# Designing an antibody Fv against a peptidase M48 domain protein

The target is a peptidase M48 domain-containing protein from Candidatus Methanodesulfokores washburnensis, possibly a single domain of it.

Target sequence: MIRPGKVFLSILQEEFTEELLKGLAHEFHHAGALYWLNRNQKLKALKSSDEHARMLAEIFTYFVTEGLANWYFSLSRLKLLPDVENRMERIKRLEEEMPQLIKTTEQLLEWICEHHEPIEDIRALFNSLSMDTSGYGIPAGHFLSGRMVGIMDNSNVSREEIIELVKHPFNFFDLYNKVAPENIKLNAALLEKIRSKIEEWTE

Starting Fv: VH: QVQLVQSGAEVKKPGASVKVSCKASGYNILPYYIHWVRQAPGQGLEWMGWILPQLNSTNFAQIFQGRVTLTRDTSISTAYMDLNRLKSDDTAVYYCARQDPKEDGGGFIGMSVWGAGTTVTVSS VL: DIQMTQSPSSLSASVGDRVTITCQASQDISNYLNWYQQQPGKAPKLLIYDATSLHTGVPSRFSGSGSGTDFTFTISSLQPEDIGTYYCQQLYSLITFGGGTKLEIK

Folding the sequences together gives this model.
């Protein structure tokens, strides 16, 4: 991620545009979220444990940071931009893909907890969500995490409770499941298993 | 130990279709992009498309759009490439290849695991 | 479609020579460029990714440089086993290979 101090150097050579300002807000949000996440004791414990525990910490960090950033600072929520129709079409397509993206997330979490798969296969599955293979594609996980936050924000979950996920990252999927439509909820037994594994790795 | 095993050589007539299989062993196919690349005799490499088995998503080079279908059967760890309306200039070796993530998890490298290739000959 | 122009199309060099191959993209592709080696009768082998990073197990005599539109692949001291055809490949938008450079040992 871009560090806050280095972002200011690039501004000096360009005109301010709404896209530039949105990009700066998006990156400042990442810095703010990482401040709290880097101080989370359970995340620290997972990161210093084995490779599977570290991957779990990375996944929760990813969903919280990208989910908040892509929902609250997404260009699709700024109707001042000329490309609104194309963005709305992409949002509709993302919604159609949600059940498969949920299933992929469940598979990833299950592989981490079960230790049946080699770590390199688990990392590959996370990369298939968190990264795109091309230089400018939008990762599926960016749409997924942002859509999950959007579902929470469009429900009776308060915005304050959602933002507090930066302090309580392991609540992300539980909070989402409270309000998600049934066909795109994560498996509740899997989430219990995740909680148990977190306690095991952090003791 | 990780390997991609491709189906045997095919001889086809113009207008026919061909289906080449690519069986993965030693790893789980779900999270890895599988690319299809062909090479006509004496020619360079030509990318055809990819499939991501976990999402059953695909992408294709423009010249193959509408002629190539990429599928997989996850129960037998196998990817497939179907090419229809064959022409004589489709005569080539067809490779499947797995794209790997970077070791640190921050993206992808190139096609690091290749099948041995499947020769498809299209002649009348 | 991003075109990749590779030069030279062939070259012949002696063991110990420094060999240089270039690749030019039709547009800025940042560092999204890989290099492959294909020995006669074999499948291609990944050598370099991200324009400059050596893939695991690739000897240090191989190197890559460049970004944007102009890229260079170098063998610092040619060895007999380096015979084959070398390809650049962009992955900035879809995938395109260069035309290849056939390398022969004198």
């Amino acid at each position: 991620m871009i560090r806050p101090g280095k972002v200011f150097l690039s501004i000096l050579q360009e005109e301010f545009t709404e896209e530039l300002l949105k990009g700066l807000a998006h990156e400042f949000h990442h810095a703010g979220a990482l401040y709290w996440l880097n101080r989370n004791q359970k995340l620290k414990a997972l990161k210093s444990s084995d490779e599977h525990a570290r991957m779990l910490a990375e996944i929760f960090t990813y969903f919280v940071t990208e989910g908040l950033a892509n929902w609250y600072f997404s260009l699709s929520r700024l109707k001042l931009l000329p490309d609104v129709e194309n963005r709305m079409e992409r949002i509709k397509r993302l919604e159609e893909e949600m059940p498969q993206l949920i299933k992929t997330t469940e598979q990833l979490l299950e592989w981490i907890c079960e230790h049946h798969e080699p770590i390199e296969d688990i990392r590959a599955l996370f990369n298939s969500l968190s990264m795109d293979t091309s230089g400018y594609g939008i990762p599926a996980g960016h749409f997924l995490s942002g859509r999950m936050v959007g579902i929470m924000d469009n429900s009776n979950v308060s915005r304050e409770e959602i933002i507090e996920l930066v302090k309580h990252p392991f609540n992300f999927f539980d909070l989402y499941n409270k309000v998600a439509p049934e066909n795109i909820k994560l498996n509740a037994a899997l989430l219990e298993k995740i909680r148990s594994k977190i306690e095991e790795w952090t003791e | 130990q990780v390997q991609l095993v491709q189906s045997g050589a095919e001889v086809k007539k113009p207008g026919a279709s061909v289906k080449v299989s690519c069986k993965a062993s030693g790893y789980n196919i779900l999270p890895y992009y599988i690319h299809w690349v062909r090479q006509a005799p004496g020619q360079g490499l030509e990318w055809m498309g990819w499939i991501l088995p976990q999402l059953n998503s695909t992408n294709f080079a423009q010249i193959f759009q509408g002629r190539v279908t990429l599928t997989r059967d996850t129960s037998i760890s196998t990817a497939y490439m179907d090419l229809n309306r064959l022409k004589s200039d489709d005569t080539a070796v067809y490779y499947c290849a797995r794209q790997d993530p970077k070791e640190d998890g921050g993206g992808f490298i190139g096609m690091s695991v290749w099948g041995a290739g499947t020769t498809v000959t299209v002649s009348s | 479609d991003i075109q990749m122009t590779q030069s030279p199309s062939s070259l012949s060099a002696s063991v110990g020579d420094r060999v240089t191959i270039t690749c030019q993209a039709s547009q800025d592709i940042s560092n999204y460029l890989n290099w492959y080696q294909q020995q006669p009768g074999k499948a291609p082998k990944l050598l370099i990714y991200d324009a400059t990073s050596l893939h695991t197990g690739v000897p240090s005599r191989f190197s890559g440089s460049g970004s944007g539109t102009d890229f260079t692949f170098t063998i610092s001291s040619l060895q007999p086993e380096d015979i084959g055809t070398y390809y650049c490949q962009q992955l900035y938008s879809l995938i395109t290979f260069g035309g290849g450079t056939k390398l022969e040992i004198k």

The site is mostly helical, spanning target Q100 to W111 and E120 to S128, with an adjoining loop from M131 to G135. Residues are numbered sequentially along each chain, not by an antibody scheme. All structures and binding outcomes here are computed, and none is measured experimentally.

## Heavy-chain E103→P/G105→Q

In CDR-H3, the backbones of E103 and G105 hydrogen-bond to target R123 and N127, respectively. Predicted affinity increases, and this variant becomes the current lead. P103 makes no steady contact, but the Q105 backbone reaches both target residues, and heavy-chain P101 now packs against R123. Adding proline and removing glycine may stiffen the loop usefully, though neither is tested alone.

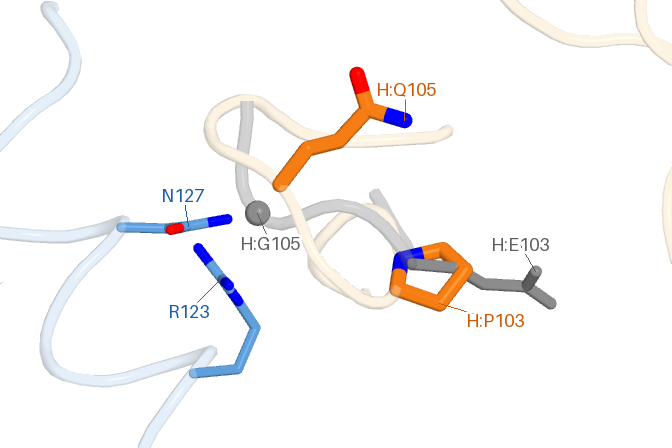
Heavy-chain E103→P/G105→Q near target R123 and N127, with old side chains gray, new ones orange and target residues blue. Dashes in these pictures mark polar contacts in a single prediction; the description keeps to bonds found in a majority of the models.

## Heavy-chain F108→W

F108, in CDR-H3, rests against target N127 and M131. The variant ranks about level with the lead and is not kept. Tryptophan also reaches target A124, S128 and T133 and hydrogen-bonds to the M131 backbone. Contacts lost at heavy-chain P101 and Q105 may offset these gains.

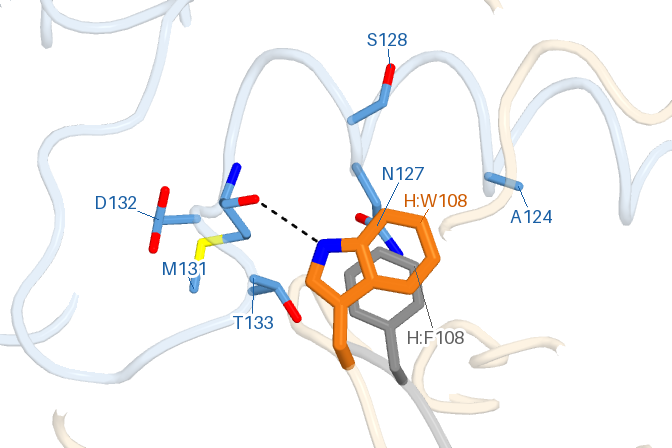
Heavy-chain F108→W among target A124, N127, S128, M131 and T133.

## Heavy-chain Y33→L/Q54→R/Q105→Y

Y33, in CDR-H1, packs against target S128 and T133, hydrogen-bonding to the latter. Q54, in CDR-H2, lies on target T104 and L125, while Q105 bonds to R123 and N127. The combination is predicted to diminish binding and is dropped. The pose shifts: L33 meets target M131, R54 bonds to Q107, and Y105 reaches Y62 and F126. The new contacts apparently fail to compensate for the old ones.

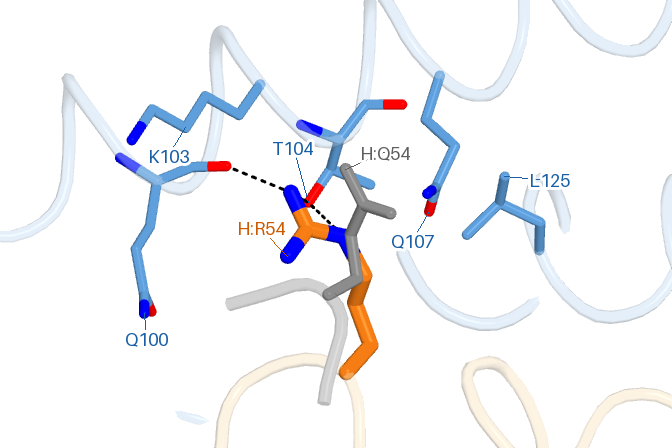
Heavy-chain Q54→R near target K103, T104, Q107 and L125.

## Heavy-chain S57→T

S57, in CDR-H2, has no steady contact with the target. Predicted affinity is essentially unchanged, so the lead stands. Threonine only grazes target E97, suggesting that an extra methyl group has little to offer here.

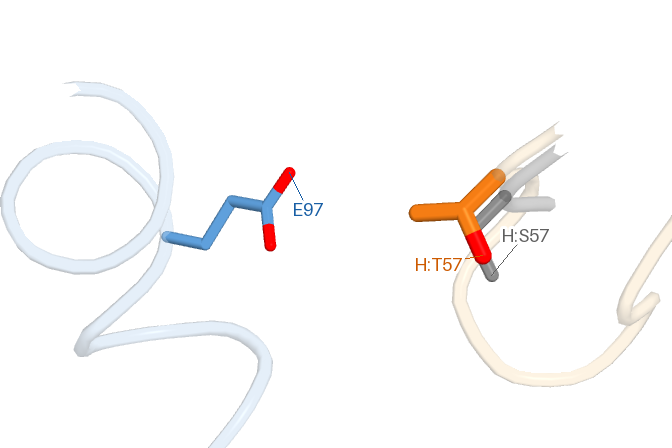
Heavy-chain S57→T beside target E97.

## Heavy-chain N28→D/L55→K/G106→S

N28, in CDR-H1, brushes target W111, E117 and D121. L55, in CDR-H2, packs against target L101, and G106, in CDR-H3, skims R123 and N127. The variant ranks far lower and is discarded. No reliable pose emerges. Plausible liabilities include an aspartate near acidic residues and a charge replacing a hydrophobic contact.

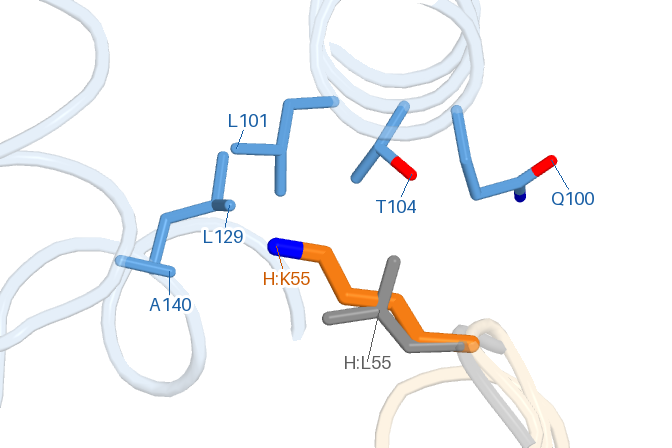
Heavy-chain L55→K, overlaid on the earlier design's pose, near target Q100, L101 and T104.

## Heavy-chain I29→F/Q99→L/F108→W

Neither I29 in CDR-H1 nor Q99 in CDR-H3 steadily touches the target, while F108 lies against target N127 and M131. Together the substitutions are predicted to boost binding, giving a new lead. F29 and L99 also lack steady contacts, W108 packs against target N127, and heavy-chain P101 gains E120. Since F108→W alone made little difference, the other substitutions probably matter, perhaps by supporting the loops from within.

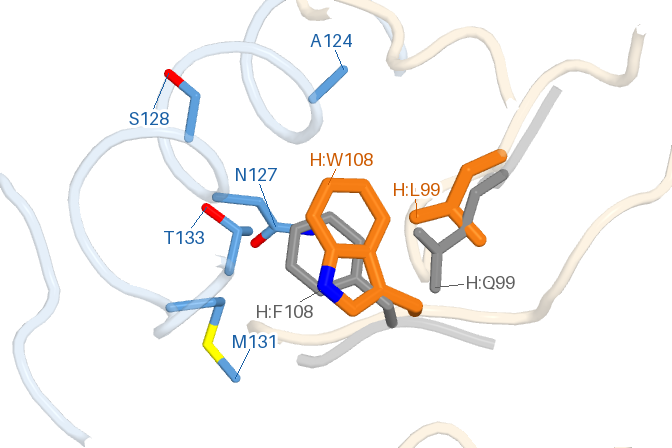
Heavy-chain Q99→L/F108→W near target A124, N127, S128 and M131.

## Heavy-chain Y32→D/L55→Y

Y32, in CDR-H1, packs against target E120, D121 and A124 and hydrogen-bonds to both acidic residues. L55 contacts target Q100. Predicted affinity decreases sharply, and the lead is retained. The model cannot place this variant confidently. Aspartate would remove the ring and face two like charges, a likely penalty, although the bulkier Y55 may contribute.

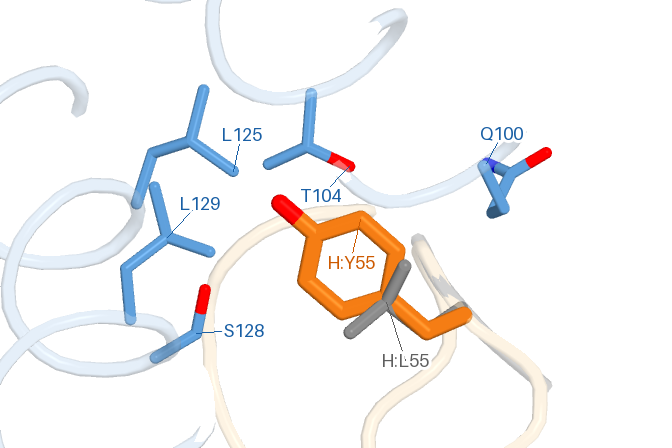
Heavy-chain L55→Y, overlaid on the earlier design's pose, near target Q100, T104 and L125.

## Heavy-chain P31→M and light-chain L94→G

Heavy-chain P31, in CDR-H1, nestles against target W111, D121, A124 and L125. Light-chain L94, in CDR-L3, lightly touches target T133 to G135. This pair ranks much lower and is set aside. M31 gains a backbone bond with target L125 but loses A124, and a salt bridge between heavy-chain R98 and target E120 disappears. Both substitutions add backbone flexibility, which may loosen the fit.

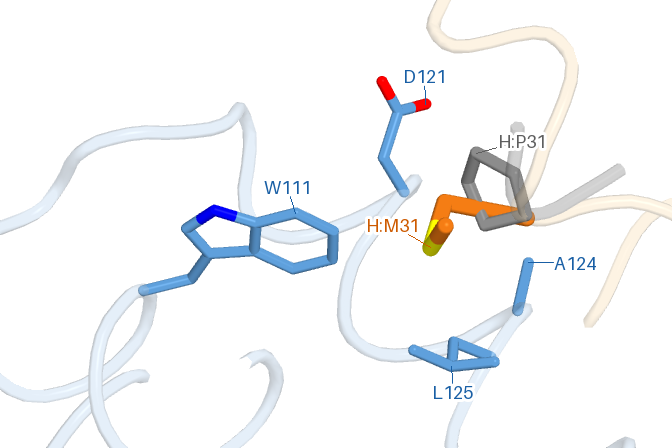
Heavy-chain P31→M against target W111, D121, A124 and L125.

## Heavy-chain Q105→D/W108→Y and light-chain S30→G

The heavy-chain Q105 backbone bonds to target R123, and W108 packs against N127. Light-chain S30, in CDR-L1, has no steady partner. Predicted affinity decreases, so none is adopted. Y108 adds contact with target M131, but D105 only brushes R123 and N127. Heavy-chain Y32 and R98 also lose interactions with target E120, suggesting a disturbance beyond the substituted positions.

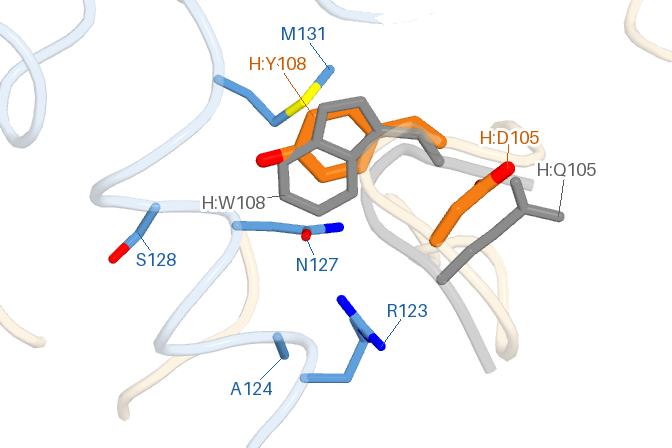
Heavy-chain Q105→D/W108→Y near target R123, N127 and M131.

## Heavy-chain P31→Y/N59→L/P103→W

P31 sits against target W111, D121, A124 and L125. N59, in CDR-H2, hydrogen-bonds to the target S134 backbone, and P103 grazes I119 and R123. The set is predicted to diminish binding greatly and is not carried forward. There is no dependable pose to inspect. Large rings may crowd the prolines' positions, and leucine cannot make asparagine's side-chain bond.

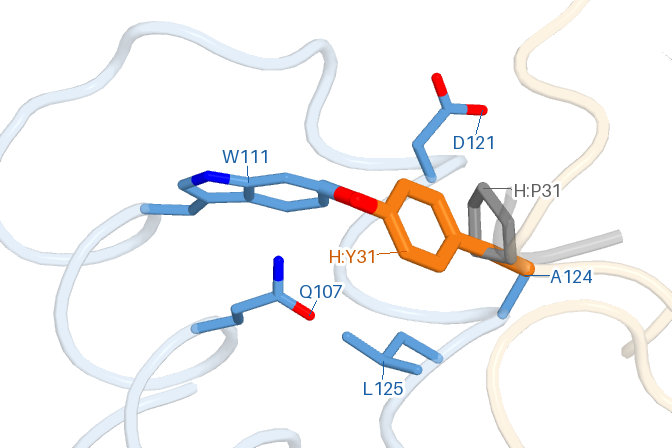
Heavy-chain P31→Y near target W111, D121, A124 and L125.

## Heavy-chain W108→Y

W108 packs against target N127. With tyrosine, the design ranks about the same, and tryptophan stays. Y108 touches target N127 and M131, much as phenylalanine did. The position seems tolerant of different aromatics, so the earlier decline with Y108 probably involved the accompanying substitutions.

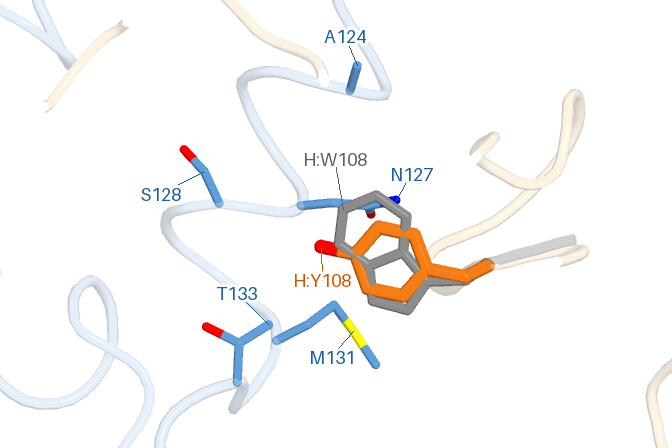
Heavy-chain W108→Y beside target N127 and M131.

## Heavy-chain Q54→Y

Q54 packs against target L125 and hydrogen-bonds to Q107 and, through its own backbone, Q100. The variant ranks higher and becomes the current lead. Y54 gives up those bonds and lies across target T104, Q107 and L125, while heavy-chain N28 gains a bond to E117. A broad ring probably covers this partly nonpolar helical surface better than a flexible amide does.

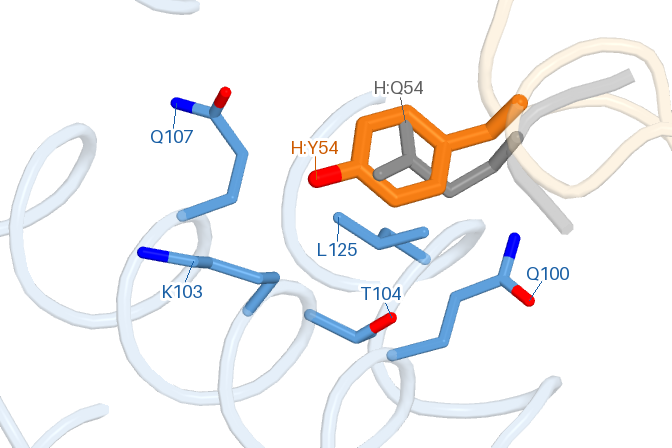
Heavy-chain Q54→Y against target T104, Q107 and L125.

## Heavy-chain Y54→R/N59→K/P103→R

Y54 covers target T104, Q107 and L125. N59 bonds to the backbone of target T133 and S134, and the P103 backbone bonds to R123. Predicted affinity decreases, leaving the lead in place. R54 bonds to target K103 and T104 but leaves L125, K59 bonds to S134 and Y136, and R103 forms salt bridges with E51 and E120. These polar contacts may not repay the lost ring packing and the cost of stripping water from charges.

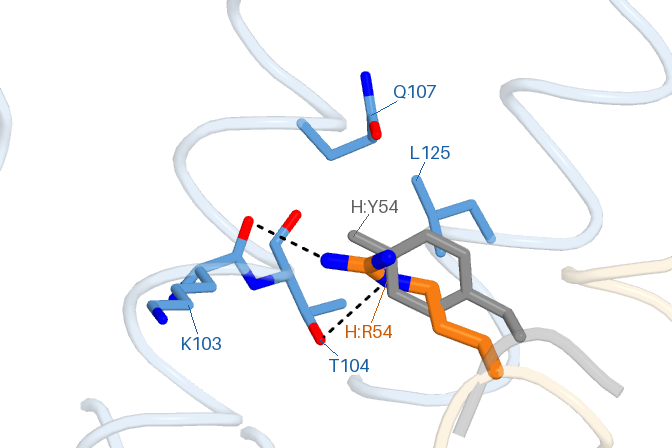
Heavy-chain Y54→R near target K103, T104, Q107 and L125.

## Heavy-chain Y54→N/G106→Y/W108→Y

Y54 rests on target T104, Q107 and L125, G106 skims E58, R123 and N127, and W108 contacts N127. The result ranks far lower and is dropped. N54 hydrogen-bonds to target T104 and Q107 but loses L125, Y106 meets S130 and M131, and Y108 contacts N127 and M131. Because Y108 alone was tolerated, the likelier causes are the missing ring at heavy-chain 54 and the added bulk at 106.

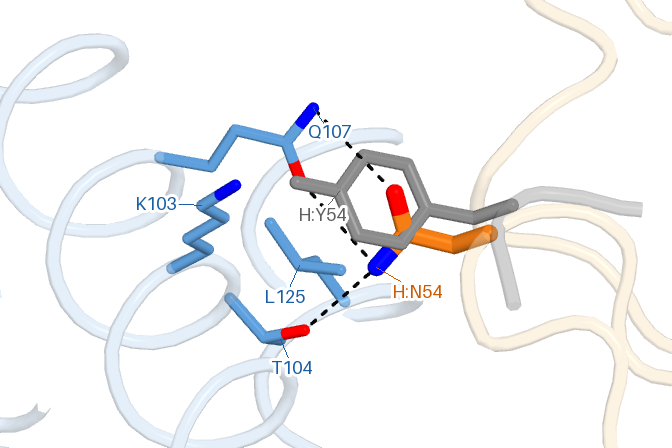
Heavy-chain Y54→N near target T104, Q107 and L125.

## Heavy-chain Y32→L/L55→Q

Y32 hydrogen-bonds to target D121 and packs against it and A124, while L55 only brushes Q100 and T104. The pair is predicted to diminish binding, and the lead holds. Q55 gains a bond to target T104 and packs against Q100, but L32 retains only A124. Losing the D121 bonds is a plausible cause, though it is not isolated.

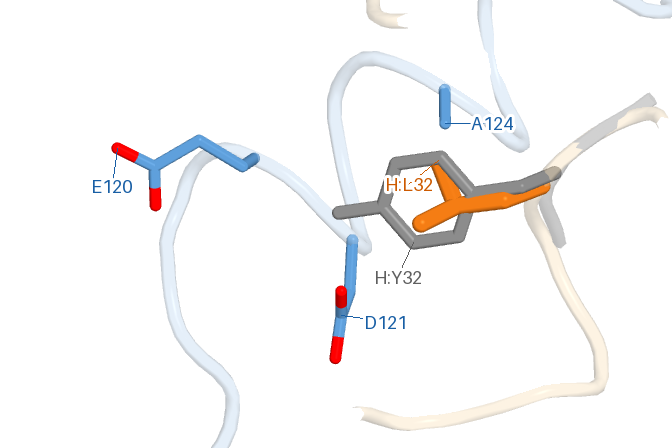
Heavy-chain Y32→L near target E120, D121 and A124.

## Heavy-chain Y32→H

Again the starting point is Y32, bonded to target D121 and packed against D121 and A124. Predicted affinity holds steady, and tyrosine is kept. H32 preserves a bond to target D121 and packs against E120 and A124. A ring that can donate a hydrogen bond seems sufficient here.

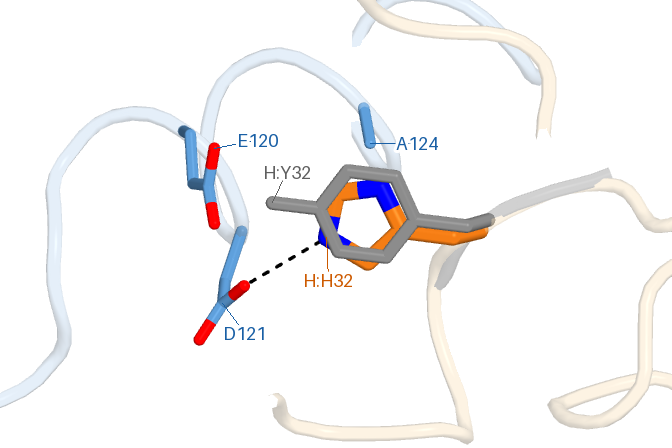
Heavy-chain Y32→H near target E120, D121 and A124.

## The resulting design

The best design carries heavy-chain I29→F/Q54→Y/Q99→L/E103→P/G105→Q/F108→W and the original light chain. It ranks far higher than the start, with a confidently predicted interface.

Final Fv: VH: QVQLVQSGAEVKKPGASVKVSCKASGYNFLPYYIHWVRQAPGQGLEWMGWILPYLNSTNFAQIFQGRVTLTRDTSISTAYMDLNRLKSDDTAVYYCARLDPKPDQGGWIGMSVWGAGTTVTVSS VL: DIQMTQSPSSLSASVGDRVTITCQASQDISNYLNWYQQQPGKAPKLLIYDATSLHTGVPSRFSGSGSGTDFTFTISSLQPEDIGTYYCQQLYSLITFGGGTKLEIK

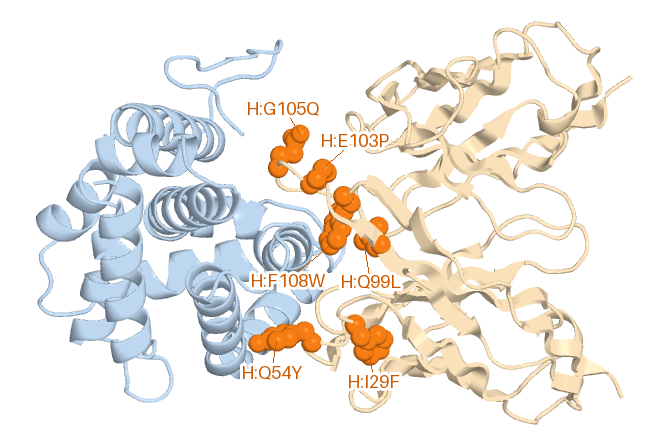
The whole final complex, with the target pale blue, the binder pale orange and the side chains that differ from the start as orange spheres.

## What this target wants from a binder

The predictions favor tyrosine at heavy-chain 54, covering target T104, Q107 and L125; this is the only substitution that raises predicted affinity when tested alone. They also favor a hydrogen-bonding ring, tyrosine or histidine, at heavy-chain 32 facing target D121. Phenylalanine, tryptophan and tyrosine all appear acceptable at heavy-chain 108, beside target N127.

CDR-H3 holds target R123 and N127 largely through backbone bonds, with P103/Q105 favored as a pair. Heavy-chain F29/L99 is favored alongside W108, possibly for loop support. The best design also keeps compact heavy-chain P31 against target W111 and L125, while heavy-chain Y33, W50 and N59 and light-chain S93 and L94 engage the target's T133 to G135 loop.

The cautions come from combined substitutions and are less certain. The predictions disfavor acidic residues facing target E117, E120 and D121, replacement of heavy-chain P31, L55 or G106, and trading the ring at heavy-chain 54 for arginine or asparagine, even when new hydrogen bonds form.